# Editing a nanobody against a Pseudoalteromonas four helix bundle protein

The target was a four helix bundle protein from Pseudoalteromonas, possibly one domain of a longer chain.

Target sequence: MFQLTGYVMRFEDLRVWQRSADLACEIYLHFKQSKEFGLKDQITRSALSISSNIAEGYERITPKDYIRFLSYSKGSCGELRSQIYIALKIGEVDTTKATEWVEETRELSRMISALMKSIDAWE

Starting nanobody: QLQLVESGGGLVQAGGSLRLSCTASGSLIFMGWFRQGPGKEREFVASIMVANGATYYVDSVKGRFTISRDNAKNTLYLQMNSLKSEDTAVYYCAALVVDGDNFYDHWGKGTRVTVSS

The predicted pose of the binder on its target:
Amino acid sequence: MFQLTGYVMRFEDLRVWQRSADLACEIYLHFKQSKEFGLKDQITRSALSISSNIAEGYERITPKDYIRFLSYSKGSCGELRSQIYIALKIGEVDTTKATEWVEETRELSRMISALMKSIDAWE
Amino acid sequence: QLQLVESGGGLVQAGGSLRLSCTASGSLIFMGWFRQGPGKEREFVASIMVANGATYYVDSVKGRFTISRDNAKNTLYLQMNSLKSEDTAVYYCAALVVDGDNFYDHWGKGTRVTVSS
């Protein structure tokens, strides 16, 4: 592991970003052939927003801005979870996959909340 | 295992300067300085975001204190100028540490700064 000197952690090194990006990719590929264009557009946007807001918050100047963007990311976790339930009910995703995705959105939300709480002391 | 080692504290006259340093490495989001004055709670002083160098200061030290980090040496600095008696405190180096999926604050043992009138 590179560790001698000069190591600087980037948002790409954050597990929460990596997992949110993987989830977004998985959702994108799942809906690639879907003809439910309204749901496809919204669910892929919500999934991308989780990772995008984590990255944007990391690049912000103040802890307050960082927390603000993390709160947007947490909101996108809830939005995505809601859309997954709808996708399940209309048959666009099966029960096994929907369960995996729902649980991942909960884990991501928990991780984002923990990060927000940790950052709060740094202002 | 993360180790935060502070140095540079001491006794200085009001109006004087001190430079604190702290070495640390690892998966860090923020590094910074907190202080605890006699009979007071620990308070935030200054922070730096390790990835981009963005800095933040409590209002009472703006313009007098400068935080910086030498990434090559994994060393955090606090340059304290125009010191006042109310700056007297134990100064703690701190880091927001990433450990896998978890985030926690890690604290040094502190270095005492005494500003005499």

The site drew on helices and loops from three parts of the target: Thr5 to Arg19, Tyr58 to Tyr66, and the C-terminal stretch from Met111 to Glu123. Numbering ran sequentially along each chain, without an antibody scheme.

All structures and binding outcomes here came from computation, not experiment. Each mutant was made by editing the parent, the best nanobody up to that point, and was compared with it.

1. Asp101Asn ranked lower than the parent. The aspartate had formed salt bridges with target Arg15 and Arg19, whereas asparagine made a hydrogen bond to Arg19 alone. Both lay against target Met111. Since the side chains are similar in size, the lost negative charge was the likely cause.

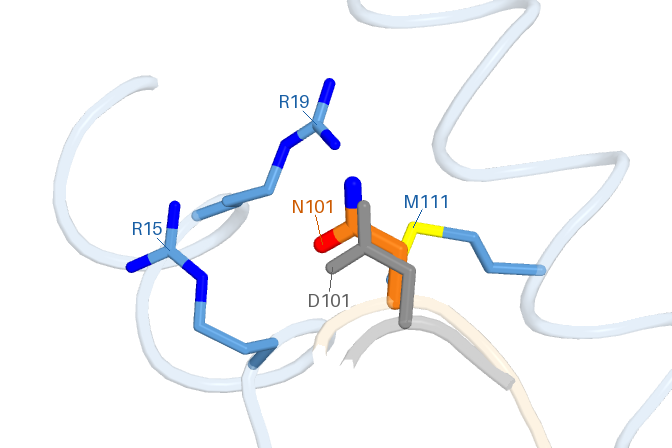
Asp101Asn is shown with target Arg15, Arg19 and Met111, with the old side chain gray, the new one orange and target residues blue. Each close-up shows one of several predicted models, with close polar atoms joined by dashes; the description keeps to bonds found in a majority of the models.

2. Ala54Ser was predicted to be tolerated, and the parent stayed as it was. Either residue rested against target Ile61, and the added hydroxyl found no new partner on the target.

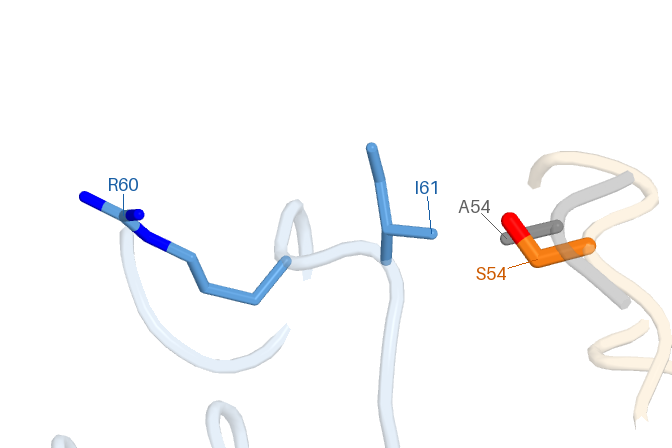
Ala54Ser is shown beside target Arg60 and Ile61.

3. Leu96Val came out behind in the prediction. Leucine had reached target Ser118, Ile119 and Trp122, but the shorter valine lost Ile119. Filling this largely nonpolar patch apparently took leucine's length.

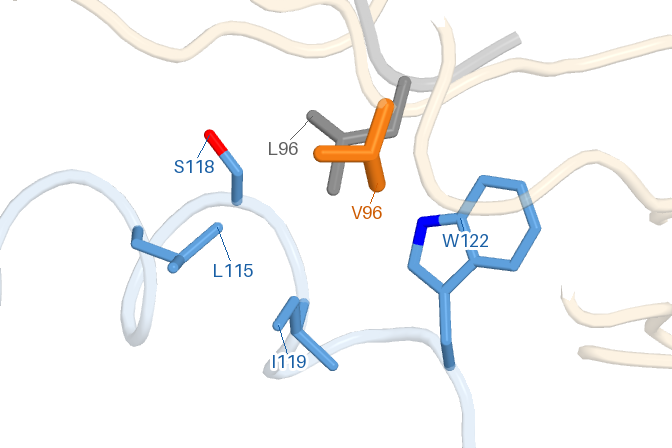
Leu96Val is shown among target Leu115, Ser118, Ile119 and Trp122.

4. Met49Gln and Phe103Tyr together ranked higher, and this mutant became the parent. Methionine had leaned on target Tyr66, while glutamine only grazed Tyr66 and Arg60. At binder position 103, either ring covered target Ala114 and Leu115. The contacts offered no clear reason for the gain, and this mutant alone could not assign it to either edit.

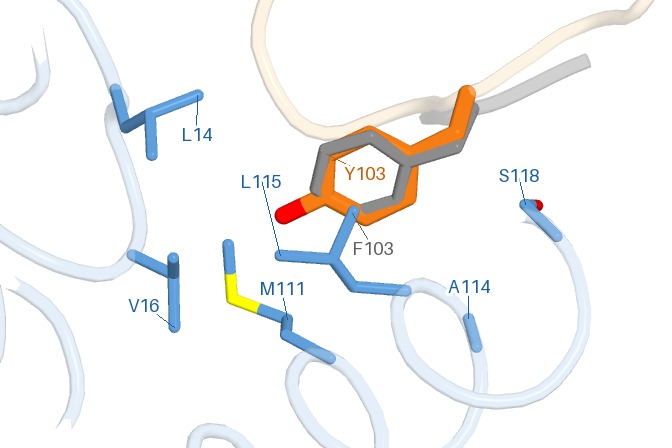
Phe103Tyr is shown with target Leu14, Val16, Met111, Ala114, Leu115 and Ser118.

5. Thr55Pro was predicted to be advantageous and was carried forward. Threonine had made no lasting contact with the target, and proline merely brushed its Ile61. Proline restricts the backbone and may have steadied this segment, but the contacts did not establish that.

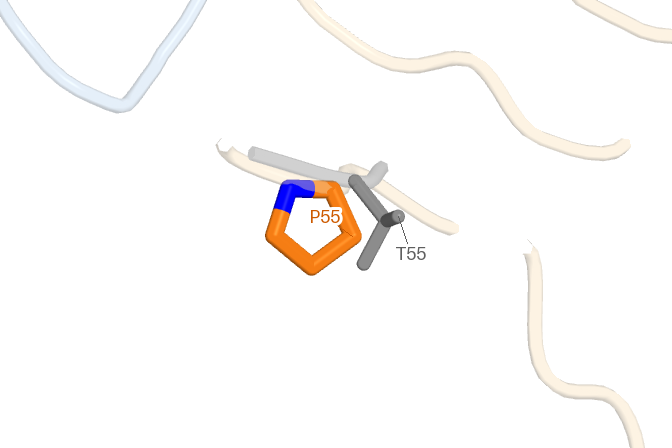
Thr55Pro is shown with no target residue near enough to be drawn.

6. Tyr56Gly ranked about level with the parent and was not kept. The tyrosine had lain against target Pro63 and Glu123, while glycine held no stable contact. The ring's interactions therefore seemed to contribute little overall.

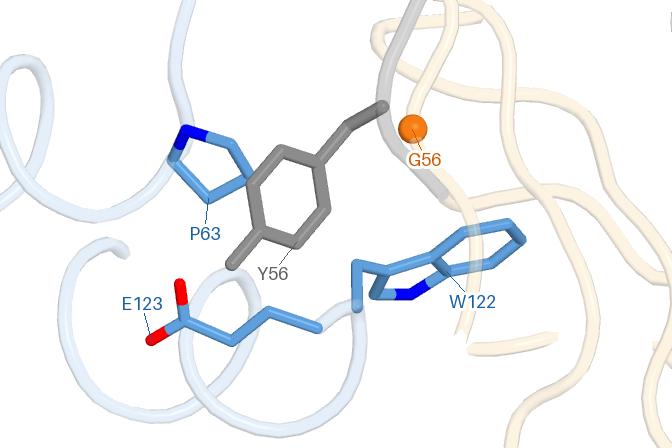
Tyr56Gly is shown near target Pro63, Trp122 and Glu123.

7. Tyr103Val was far less likely to bind, by the model. Valine kept contact with target Leu115 and gained a backbone hydrogen bond to Ser118, but lost Ala114. Binder Gln49, which in the parent hydrogen-bonded to the backbone of target Arg60, switched to that of Tyr58. A small branched side chain probably could not cover the helix surface as the ring had.

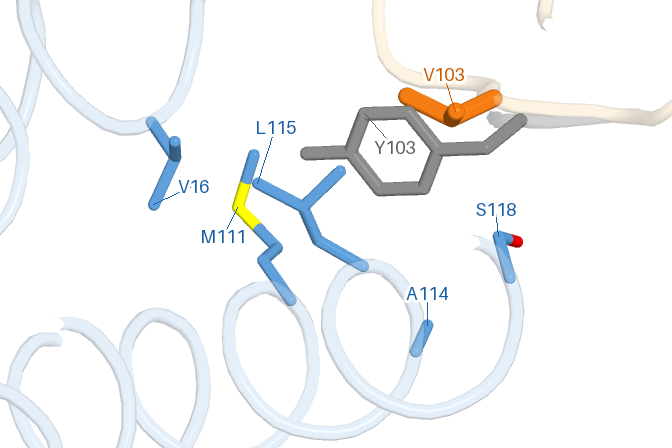
Tyr103Val is shown with target Val16, Met111, Ala114, Leu115 and Ser118.

8. Tyr103Phe left the prediction essentially unchanged, so tyrosine stayed. Both rings met target Ala114 and Leu115, and the hydroxyl appeared dispensable. Because this edit undid half of mutant 4 at no evident cost, it pointed to Met49Gln as the likelier source of that gain.

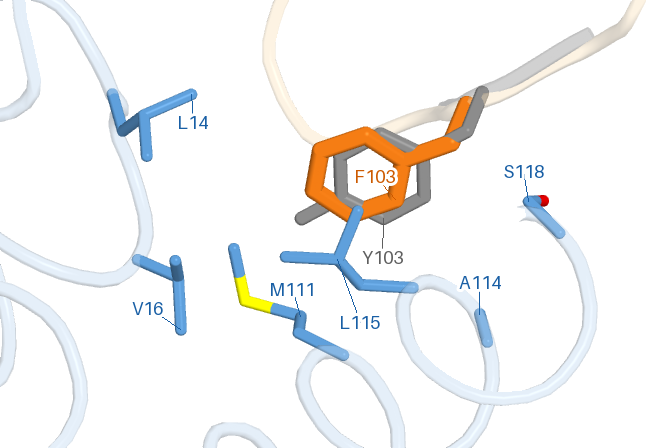
Tyr103Phe is shown with target Leu14, Val16, Met111, Ala114, Leu115 and Ser118.

9. Phe30Tyr came out even in the prediction and was not adopted. The ring still sat against target Ile119 and Trp122, so there seemed to be room for a hydroxyl. Binder Gln49 again traded the backbone of target Arg60 for that of Tyr58, which suggested that this switch had not caused the drop in mutant 7.

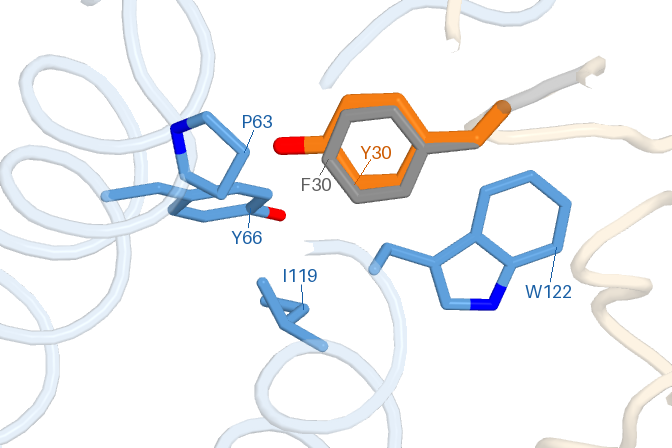
Phe30Tyr is shown among target Pro63, Tyr66, Ile119 and Trp122.

10. Ala95Met ranked lower. Both residues only skimmed target Trp122. Elsewhere, binder Ser27 lost contact with target Met9, and binder Gln49 gained a hydrogen bond to the backbone of target Tyr58. The larger side chain may have disturbed the nanobody's own packing and shifted a nearby loop.

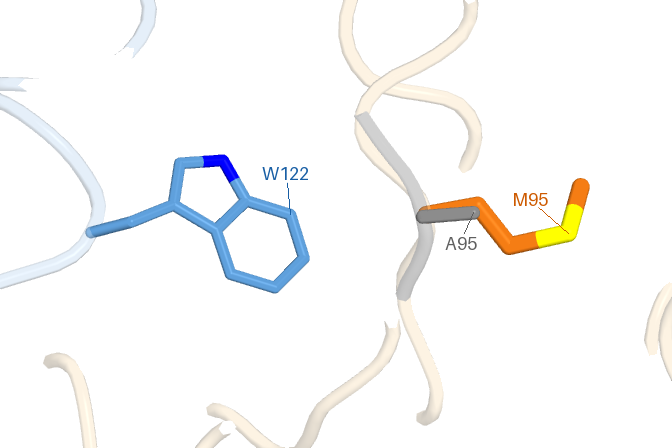
Ala95Met is shown with target Trp122.

11. Tyr56Arg combined with Val98Gly fell far behind in the prediction. In the parent, Tyr56 had met target Pro63 and Glu123, and Val98 had met target Met9 and Leu14. The mutant could not be placed reliably on the target. Since Tyr56 had been dispensable in mutant 6, losing valine's hydrophobic contacts was a plausible cause, although harm from the new arginine could not be excluded.

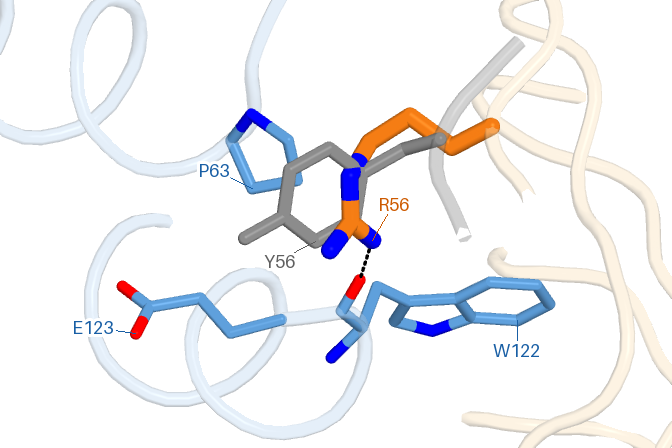
Tyr56Arg is shown near target Pro63, Trp122 and Glu123.

12. Ala95Asp was predicted to be severely damaging. Alanine had scarcely reached target Trp122, and the mutant gave no trustworthy binding geometry from which to read contacts. Taken with the methionine result, this suggested a confined position within the nanobody, ill suited to bulk or charge.

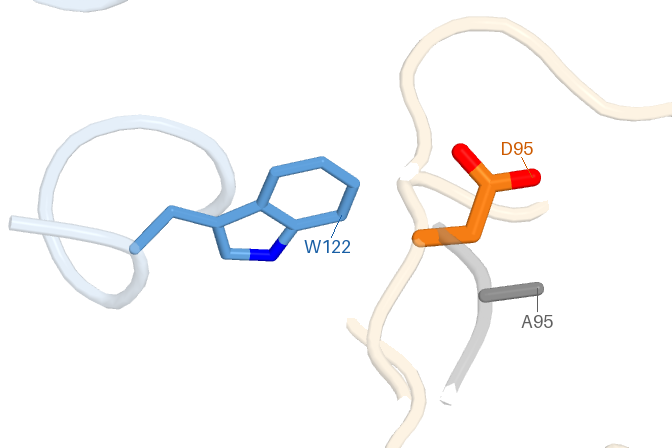
Ala95Asp is shown with target Trp122.

13. Leu28Asp ranked far lower. Old and new residues alike made only glancing contact with target Met9 and Tyr58. Binder Phe30 even gained contact with target Tyr66, and binder Gln49 a hydrogen bond to the backbone of target Tyr58, so the contacts did not explain the loss. Leucine may have anchored its own loop in a way that a charged residue could not.

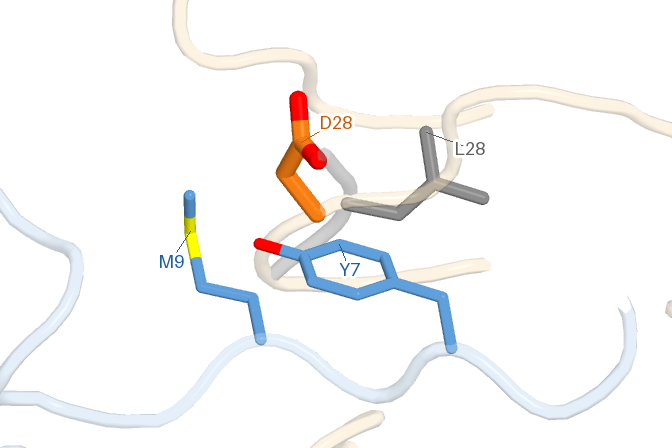
Leu28Asp is shown beside target Tyr7 and Met9.

14. Asp105Asn came out ahead in the prediction, making this mutant the parent. Asparagine preserved the aspartate's hydrogen bond and packing with target Trp122, and added a hydrogen bond to the backbone of target Ser118. An amide can donate to a backbone carbonyl whereas a carboxylate cannot, which probably explained the gain.

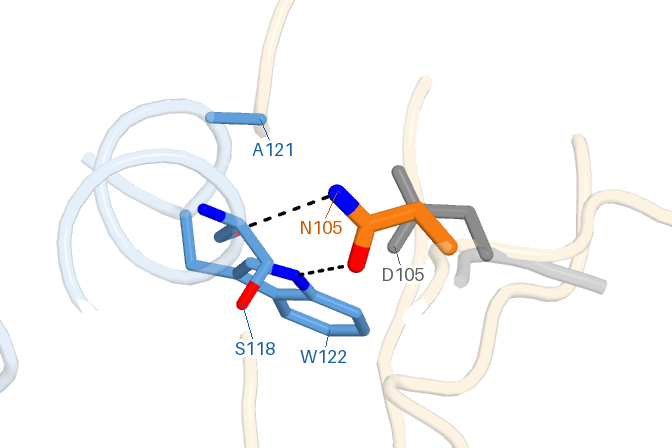
Asp105Asn is shown with target Ser118, Ala121 and Trp122.

15. Ala94Trp made the nanobody much less likely to bind, by the model. Alanine had sat directly against target Trp122, and with tryptophan no dependable complex emerged. The large ring presumably took up space that the target's own tryptophan needed.

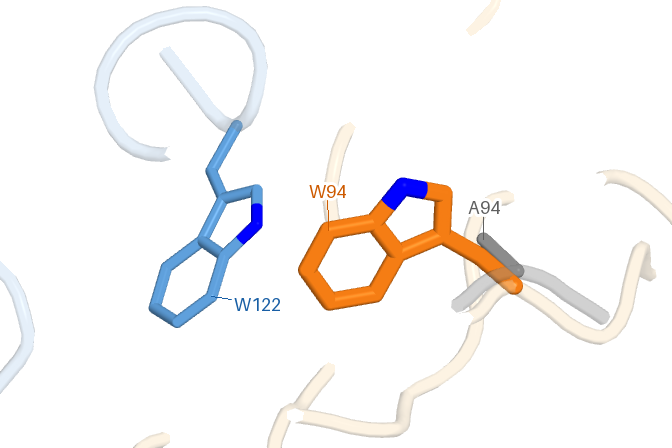
Ala94Trp is shown with target Trp122.

16. Tyr103Gly ranked far below the parent. Glycine made a backbone hydrogen bond to target Ser118 but gave up the ring's contacts with Ala114 and Leu115. As with valine, that bond apparently could not make up for the missing aromatic surface.

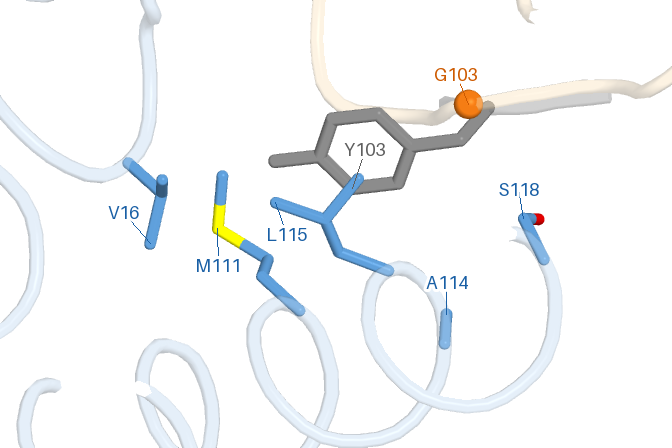
Tyr103Gly is shown with target Val16, Met111, Ala114, Leu115 and Ser118.

The best design overall was mutant 14, which carried Met49Gln, Thr55Pro, Phe103Tyr and Asp105Asn. It ranked far higher than the starting nanobody, and its interface was predicted with confidence.

Final nanobody: QLQLVESGGGLVQAGGSLRLSCTASGSLIFMGWFRQGPGKEREFVASIQVANGAPYYVDSVKGRFTISRDNAKNTLYLQMNSLKSEDTAVYYCAALVVDGDNYYNHWGKGTRVTVSS

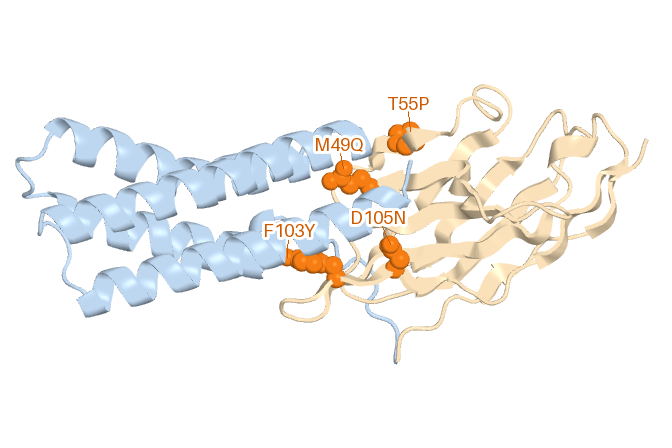
The final complex is shown with the target pale blue, the nanobody pale orange and the side chains that differ from the start as orange spheres.

The predictions favored a binder that enclosed target Trp122, here with Phe30, Phe34, Phe44, Ser47, Ala94, Leu96 and Asn105. Within this group they preferred a small residue at 94, leucine's reach at 96, and an amide at 105 that could bond to the target backbone. Nearby, they favored an aromatic ring at binder position 103, either phenylalanine or tyrosine, over target Ala114 and Leu115, and a negative charge at 101 facing target Arg15 and Arg19.

Proline at binder position 55 was also favored. Less direct evidence supported glutamine at 49, bonded in the final model to the backbone of target Tyr58, and valine at 98 against target Met9 and Leu14. The binder tolerated an added hydroxyl at 30 or 54 and loss of the ring at 56. The edits to avoid, by the model, were removing the ring at 103, neutralizing 101, shortening 96, adding bulk at 94 or 95, and placing aspartate at 28 or 95, even though those last two positions hardly met the target.